# Tuning a minibinder against Vibrio flavodoxin

The target was flavodoxin from Vibrio.

Target sequence: MTTLIPQIAQIKNSWLYQQIDVQFPTKESLKGLELYKQAVATREYQVVTELPTIETPFSPDDIFLVDFHRLTVMFALIQASQWQSDFEQEMIVEFLTQIIYSEPCSLYLGFQSGEPVAAAIITKSEQNVLISDVVIKGREPSSTDFIAALLSKLSNEFPANIEILIEK

Starting binder sequence: GIYEELRNFLKSMAEQGDQEAYRILQFLEYLYNNPKDKYIELMARIAKRDIRQMLKVYRDDPEKRRKFEEIYDFVDYMLREYRRSQ

Modelled complex:
Amino acid sequence: MTTLIPQIAQIKNSWLYQQIDVQFPTKESLKGLELYKQAVATREYQVVTELPTIETPFSPDDIFLVDFHRLTVMFALIQASQWQSDFEQEMIVEFLTQIIYSEPCSLYLGFQSGEPVAAAIITKSEQNVLISDVVIKGREPSSTDFIAALLSKLSNEFPANIEILIEK
Amino acid sequence: GIYEELRNFLKSMAEQGDQEAYRILQFLEYLYNNPKDKYIELMARIAKRDIRQMLKVYRDDPEKRRKFEEIYDFVDYMLREYRRSQ
Repeated sequence: MTTLIPQIAQIKNSWLYQQIDVQFPTKESLKGLELYKQAVATREYQVVTELPTIETPFSPDDIFLVDFHRLTVMFALIQASQWQSDFEQEMIVEFLTQIIYSEPCSLYLGFQSGEPVAAAIITKSEQNVLISDVVIKGREPSSTDFIAALLSKLSNEFPANIEILIEK
Repeated sequence: GIYEELRNFLKSMAEQGDQEAYRILQFLEYLYNNPKDKYIELMARIAKRDIRQMLKVYRDDPEKRRKFEEIYDFVDYMLREYRRSQ
């Protein structure tokens, strides 16, 4: 069943899909896109009504913008961990490593003890901010802690009263 | 040597504001100093895509096209050396 998807989520999805909208995309990246579309079709959205309290051990200082190839690879590998098979994970990695950094989406990684443990995409529009594609490797930190730290890190990058949505 | 020649070419382009050249430069320097990094082959896939795009951008500039072909070949050379040492 196709659900109503918030406009900012449509913006993020279109942004991702355009990363492989080229004349001769690889078969692997097309399969990765197909797998991603299947996953995103079941996602839900929640408006943030109260900012969660940051708890240890995750802080804004452990969150980094993805701005170099090594971080893109780490981001893709964390995202791919949501798929069960090695084949599916390879296809997702092929898809996500096609990303060229550009507005309106930014990729973020969370680190713990020097290792990447969390990933998310931040999308900004005039009316909204979307936190999406939140993945935590393993059981900790919680997604709530990661989201809280991410919002704290970015607090000065959008208007104080902007509506924030979380994709689940 | 060849690394320094290619590095200087990319650095000159990056200083002129070419963002793709800057990203390729960052990778080339990383590859040269960290050829055994566990992520190096996946990083190289990204860099090769960027280099192929530059070959298209400069299809009518034989000097720059040749340099980007040399950079692509250098990346392959370094990866072969890494695989051989595994």

Every structure and binding change described here came from computer prediction, not from measurement.

## 1. Asp37Leu/Arg45His

Asp37Leu/Arg45His was predicted to diminish binding sharply relative to the starting design. Asp37, in a binder loop, had formed a salt bridge with target Arg70, and Arg45, on helix 3, another with target Glu94. The mutant could not be placed reliably on the target. Losing the charge pairs was a plausible cause, though their effects could not be separated.

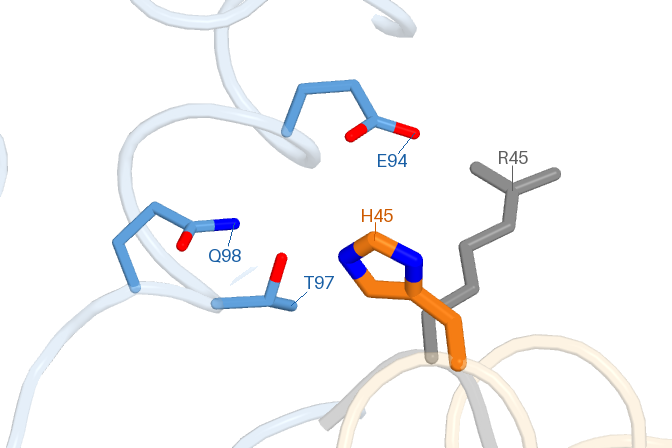
Arg45His overlaid on the earlier pose, with the old side chain gray, the new one orange, and target Glu94, Thr97 and Gln98 blue. Here and below, any dashes link polar atoms that lie close in one sampled model; a bond that most other predictions lack is treated as absent in the text.

## 2. Arg45His/Arg49His

Predicted binding fell steeply with Arg45His/Arg49His. On binder helix 3, Arg45 had paired with target Glu94, while Arg49 had hydrogen-bonded to the backbone of target Thr97 and Gln98 and rested against Gln98. No dependable pose emerged. Histidine, shorter than arginine and mostly neutral, probably lacked the reach and charge to stand in.

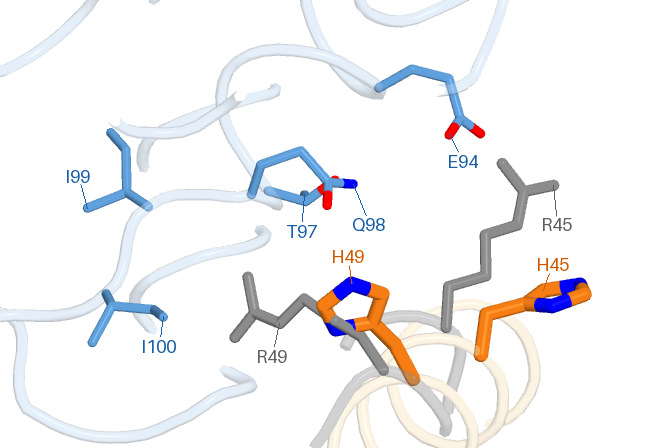
Arg45His and Arg49His overlaid on the earlier pose, near target Glu94, Thr97 and Gln98.

## 3. Arg45Leu/Ile46Glu

The pair Arg45Leu/Ile46Glu was predicted to diminish binding greatly. Binder Leu45 only grazed target Glu94, with no salt bridge, and binder Leu42 lost target Val93. Glu46 met the same target residues as the isoleucine had: His69, Thr72 and Thr97. Keeping contacts does not mean keeping suitable chemistry, and partly burying a charge there may have been costly.

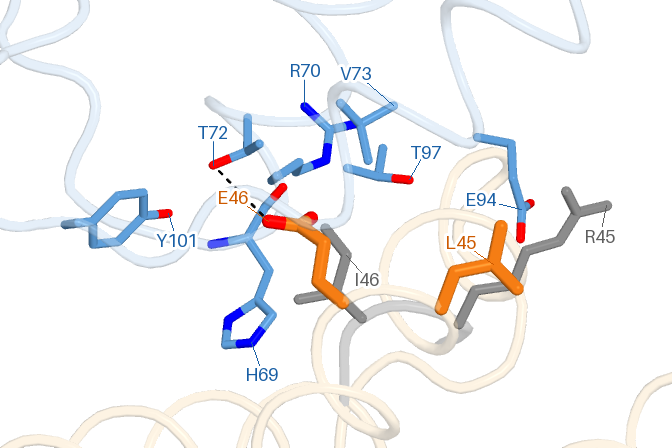
Arg45Leu and Ile46Glu with target residues including His69, Thr72, Glu94 and Thr97.

## 4. Leu42Phe

On its own, Leu42Phe in helix 3 brought a large drop in predicted binding. The ring kept leucine's contact with target Val73 but exchanged Val93 for Leu77. Binder Ile46 lost target His69, while binder Arg23 and Gln26 gained hydrogen bonds to target Gln98 and His69, respectively. These trades did not clearly explain the drop, although a rigid, bulky ring may have fitted this nonpolar patch poorly.

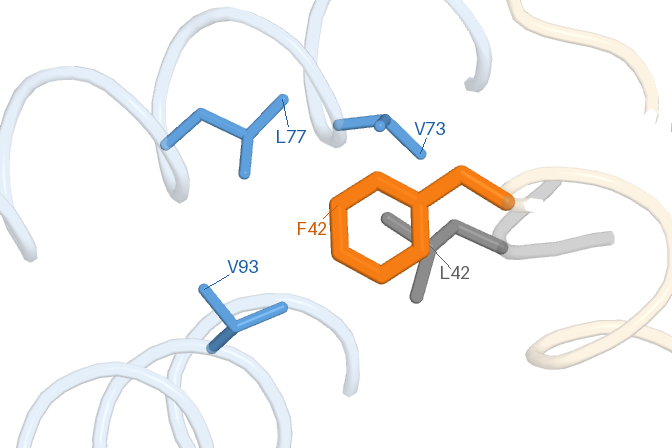
Leu42Phe beside target Val73, Leu77 and Val93.

## 5. Gln26Leu/Ile46Val

Gln26Leu/Ile46Val was predicted to diminish binding. On binder helix 2, residue 26 shifted from target Phe68 to His69. The smaller Val46 still touched target Thr97 but no longer reached His69 or Thr72. Binder Arg23 and Asp37 gained packing against target Gln98 and Arg70, respectively, which apparently did not make up the difference.

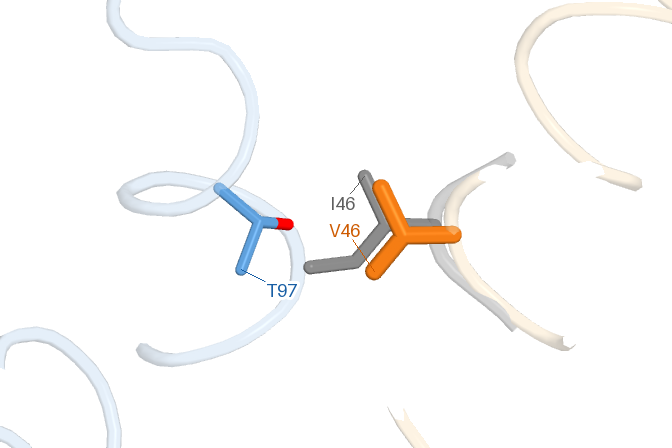
Ile46Val beside target Thr97, with the old binder overlaid on the new pose.

## 6. Arg23Asn/Met43Gln

With Arg23Asn/Met43Gln, modelled binding was greatly diminished. Met43, on binder helix 3, had lain against target Phe68, His69 and Arg70, whereas glutamine touched Arg70 and Val73. Asn23, on helix 2, settled against target His69, and new hydrogen bonds appeared elsewhere, but binder Tyr30 lost its Phe68 contact and its hydrogen bond to Arg70. A polar amide may have been a poor substitute for methionine's flexible, nonpolar chain.

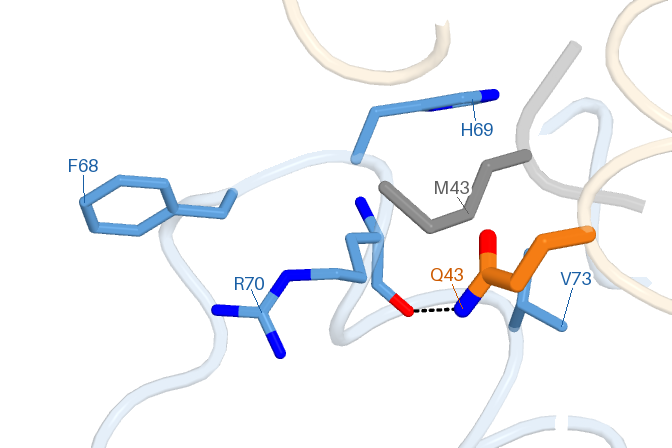
Met43Gln among target Phe68, His69, Arg70 and Val73.

## 7. Met43Trp

The single mutation Met43Trp was predicted to diminish binding. Like glutamine, tryptophan contacted target Arg70 and Val73 and gave up Phe68 and His69. Binder Phe27 gained packing, but target Arg70 lost its salt bridge to binder Asp37 and its hydrogen bond to binder Tyr30. The large ring seemed to rearrange its neighbours, suggesting that shape mattered here as well as hydrophobicity.

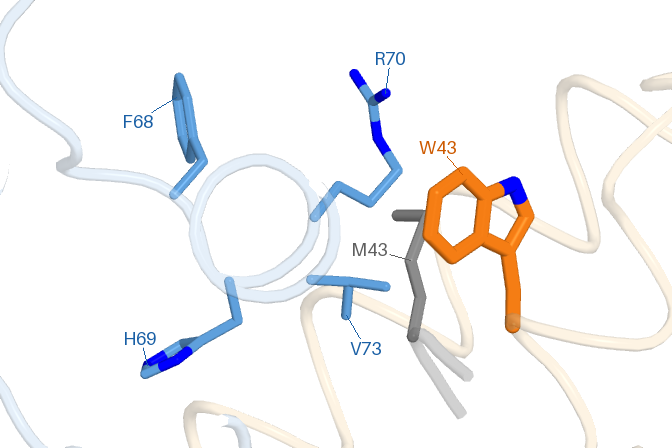
Met43Trp among target Phe68, His69, Arg70 and Val73.

## 8. Arg49Leu

Arg49Leu alone was enough to diminish predicted binding severely. Leucine's side chain could not donate the hydrogen bonds that arginine had made to the backbone of target Thr97 and Gln98, and the mutant had no trustworthy placement. As nothing else was mutated, this pointed to binder Arg49 as an anchor.

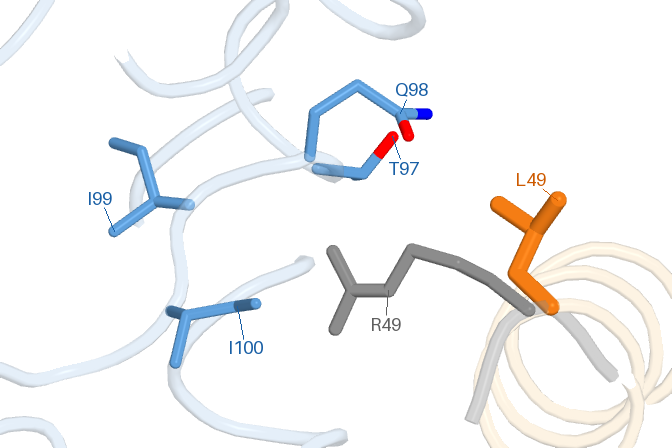
Arg49Leu overlaid on the earlier pose, near target Thr97, Gln98, Ile99 and Ile100.

## 9. Phe27Met/Met43Lys

A large loss of predicted binding followed Phe27Met/Met43Lys. Phe27, on binder helix 2, had only brushed target Phe68 and His69, while Met43 had pressed against both and against Arg70. The new pose was too uncertain to read. Lysine may have been repelled by target Arg70, but this pair did not isolate that effect.

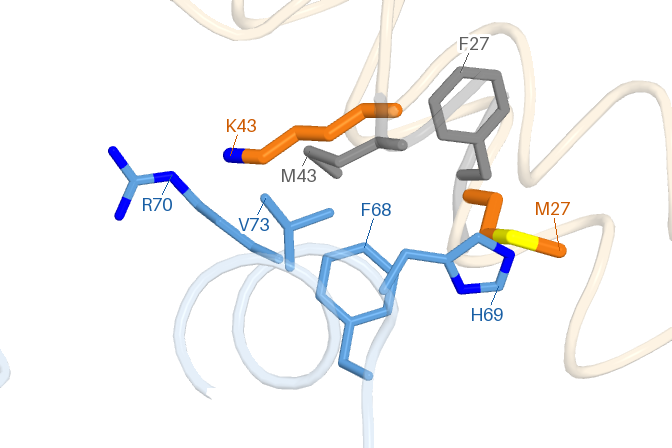
Phe27Met and Met43Lys overlaid on the earlier pose, near target Phe68, His69, Arg70 and Val73.

## 10. Phe27Gln

Phe27Gln was predicted to boost binding, and it replaced the starting design as the running best. Where phenylalanine had made only glancing contact, glutamine packed against target His69 and hydrogen-bonded to it. Binder Arg23 also gained packing on target Gln98, although binder Leu42 lost target Val93 and Ile46 lost His69. Giving the histidine a polar partner likely outweighed those losses.

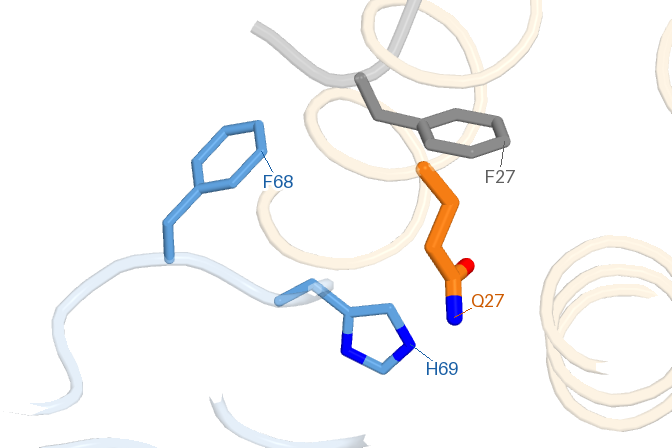
Phe27Gln beside target Phe68 and His69.

## 11. Arg23Gln/Tyr39Leu

Added to the Phe27Gln design, Arg23Gln/Tyr39Leu left predicted binding essentially unchanged and was not kept. Binder Arg23 had touched target His69 and Gln98 and hydrogen-bonded to the Gln98 backbone, whereas glutamine only skimmed the surface. In the binder loop, Leu39 retained target Arg70 but lost tyrosine's contacts with Met74 and Leu77. The contacts did not explain why these losses were tolerated.

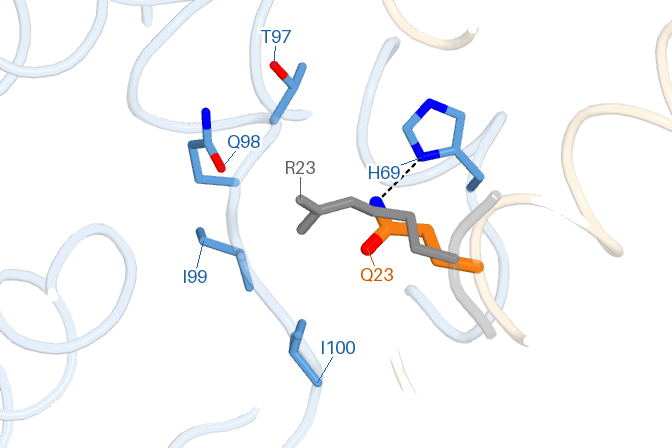
Arg23Gln near target His69, Thr97, Gln98, Ile99 and Ile100.

## 12. Glu20Ile/Tyr30Phe

Glu20Ile/Tyr30Phe gave a boost in predicted binding, so both helix 2 mutations joined Phe27Gln in the running best. Binder Phe30 still lay against target Arg70, without tyrosine's hydrogen bond. Glu20 had hardly reached target Val22 and Ile100, and isoleucine made no lasting contact. Binder Gln26 gained packing on target His69, while binder Gln53 lost a hydrogen bond to the backbone of target Phe24. These changes offered no clear reason for the gain, and neither mutation could take sole credit.

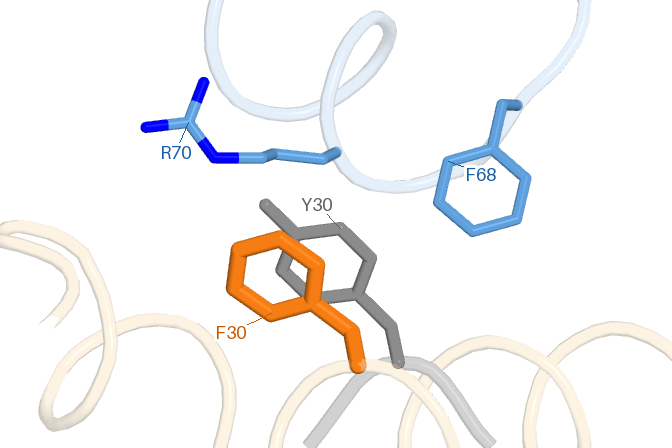
Tyr30Phe beside target Phe68 and Arg70.

## 13. Arg23Thr/Arg45Thr

Against the new running best, Arg23Thr/Arg45Thr was predicted to diminish binding drastically. Binder Arg23 had engaged target His69 and Gln98, whereas Arg45 by now merely grazed target Val93. No reliable complex was obtained. Losing positive charge or putting β-branched threonines into helices could have contributed. Loss of the Arg23 contacts alone seemed an insufficient reason, given mutant 11.

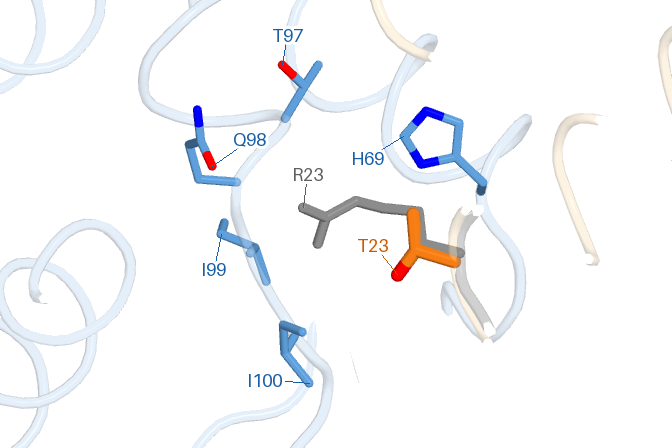
Arg23Thr near target His69, Thr97, Gln98, Ile99 and Ile100.

## 14. Gln26Asn/Ile46Pro

Computed binding was far weaker for Gln26Asn/Ile46Pro. Binder Gln26 had contacted target Phe68 and His69 and hydrogen-bonded to the His69 backbone, but the shorter asparagine held no stable contact. Pro46 touched target His69 and Thr97. Despite some gains elsewhere, binder Tyr39 lost target Leu77 and binder Leu42 lost target Val73. Proline lacks a backbone amide hydrogen and may have distorted helix 3.

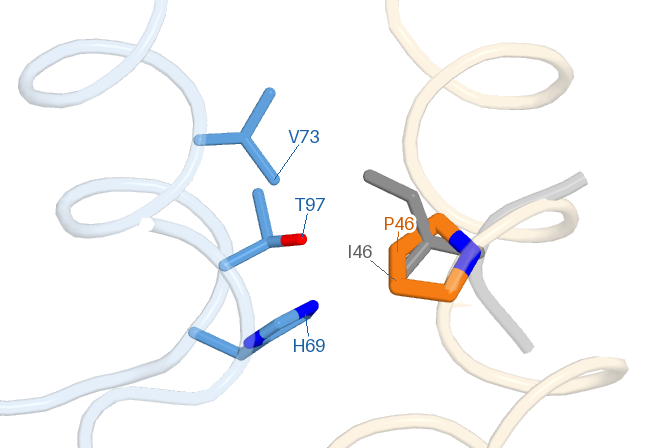
Ile46Pro among target His69, Val73 and Thr97.

## 15. Lys38Pro/Gln53Arg

Lys38Pro/Gln53Arg made little difference to predicted binding, and the running best stood. Proline in the binder loop removed the salt bridge from Lys38 to target Glu115. On helix 3, Arg53 rested against target Val22, where glutamine had only brushed target Phe24. Either the gains and losses offset each other, or neither position mattered much.

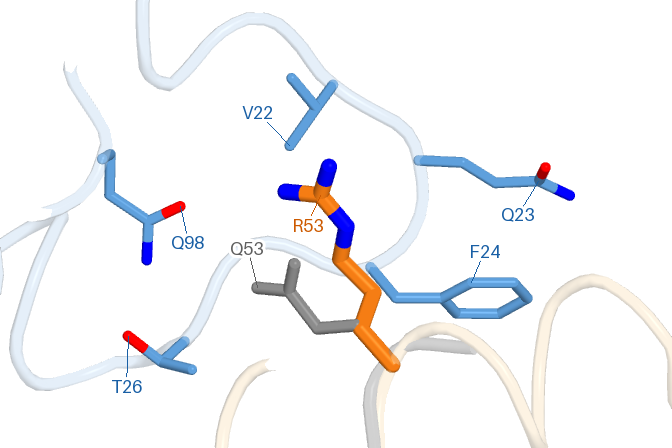
Gln53Arg near target Val22, Gln23, Phe24, Thr26 and Gln98.

## 16. Gln26Glu/Ile46Thr

Gln26Glu/Ile46Thr was predicted to boost binding and was carried forward. Binder Glu26 kept the contact with target Phe68 and the hydrogen bond to the His69 backbone. Thr46 preserved packing against target Thr97 and added a hydrogen bond to His69, which isoleucine's side chain could not offer. Binder Tyr39, Leu42 and Met43 gained contacts with target Val73, Val93 and His69, respectively. A small, neutral polar residue may have suited position 46, though the two mutations were not tested separately.

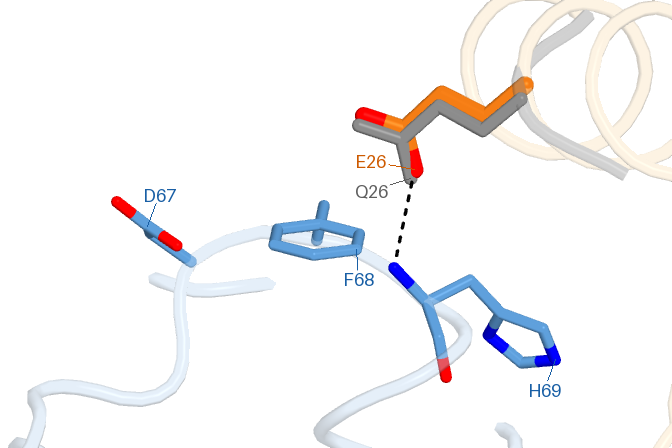
Gln26Glu beside target Asp67, Phe68 and His69.

## The resulting design

The overall best carried Glu20Ile/Gln26Glu/Phe27Gln/Tyr30Phe/Ile46Thr. It was predicted to bind far better than the starting design, with a confidently modelled interface.

Final binder sequence: GIYEELRNFLKSMAEQGDQIAYRILEQLEFLYNNPKDKYIELMARTAKRDIRQMLKVYRDDPEKRRKFEEIYDFVDYMLREYRRSQ

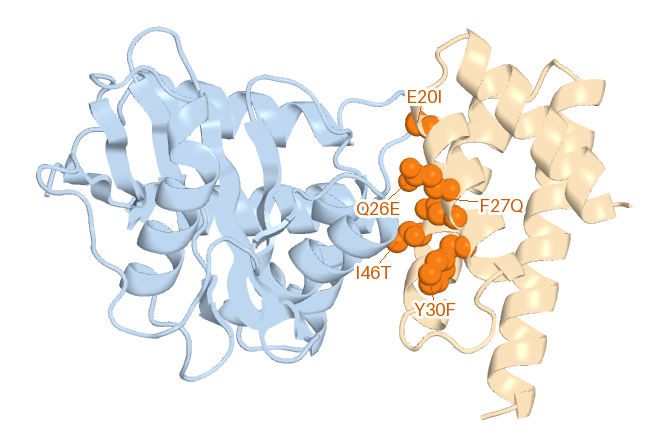
The whole final complex, with the target pale blue, the binder pale orange, and side chains that differ from the start as orange spheres.

## What this target wants from a binder

The predictions favored hydrogen-bonding partners around target His69: glutamine at binder position 27, the only gain shown by a single mutation, and glutamate at 26 together with threonine at 46. They also favored arginine at 49, which in the final model bonded to target Thr97 and formed a salt bridge with Glu94.

Beside these polar contacts, medium-sized nonpolar side chains were preferred, with binder Leu42 against target Val73, Leu77 and Val93, and Met43 against His69 and Arg70. Target Arg70 also met the binder's aromatic Phe30 and Tyr39 and acidic Asp37. Binder positions 38, 39 and 53 tolerated the paired changes tried, as did glutamine at 23.

The predictions argued against larger aromatic rings at binder positions 42 and 43, and against leucine at 49. Evidence from double mutants was less direct, but it disfavored glutamine or lysine at 43, glutamate, valine or proline at 46, leucine or asparagine at 26, and every tested replacement of Asp37 or Arg45.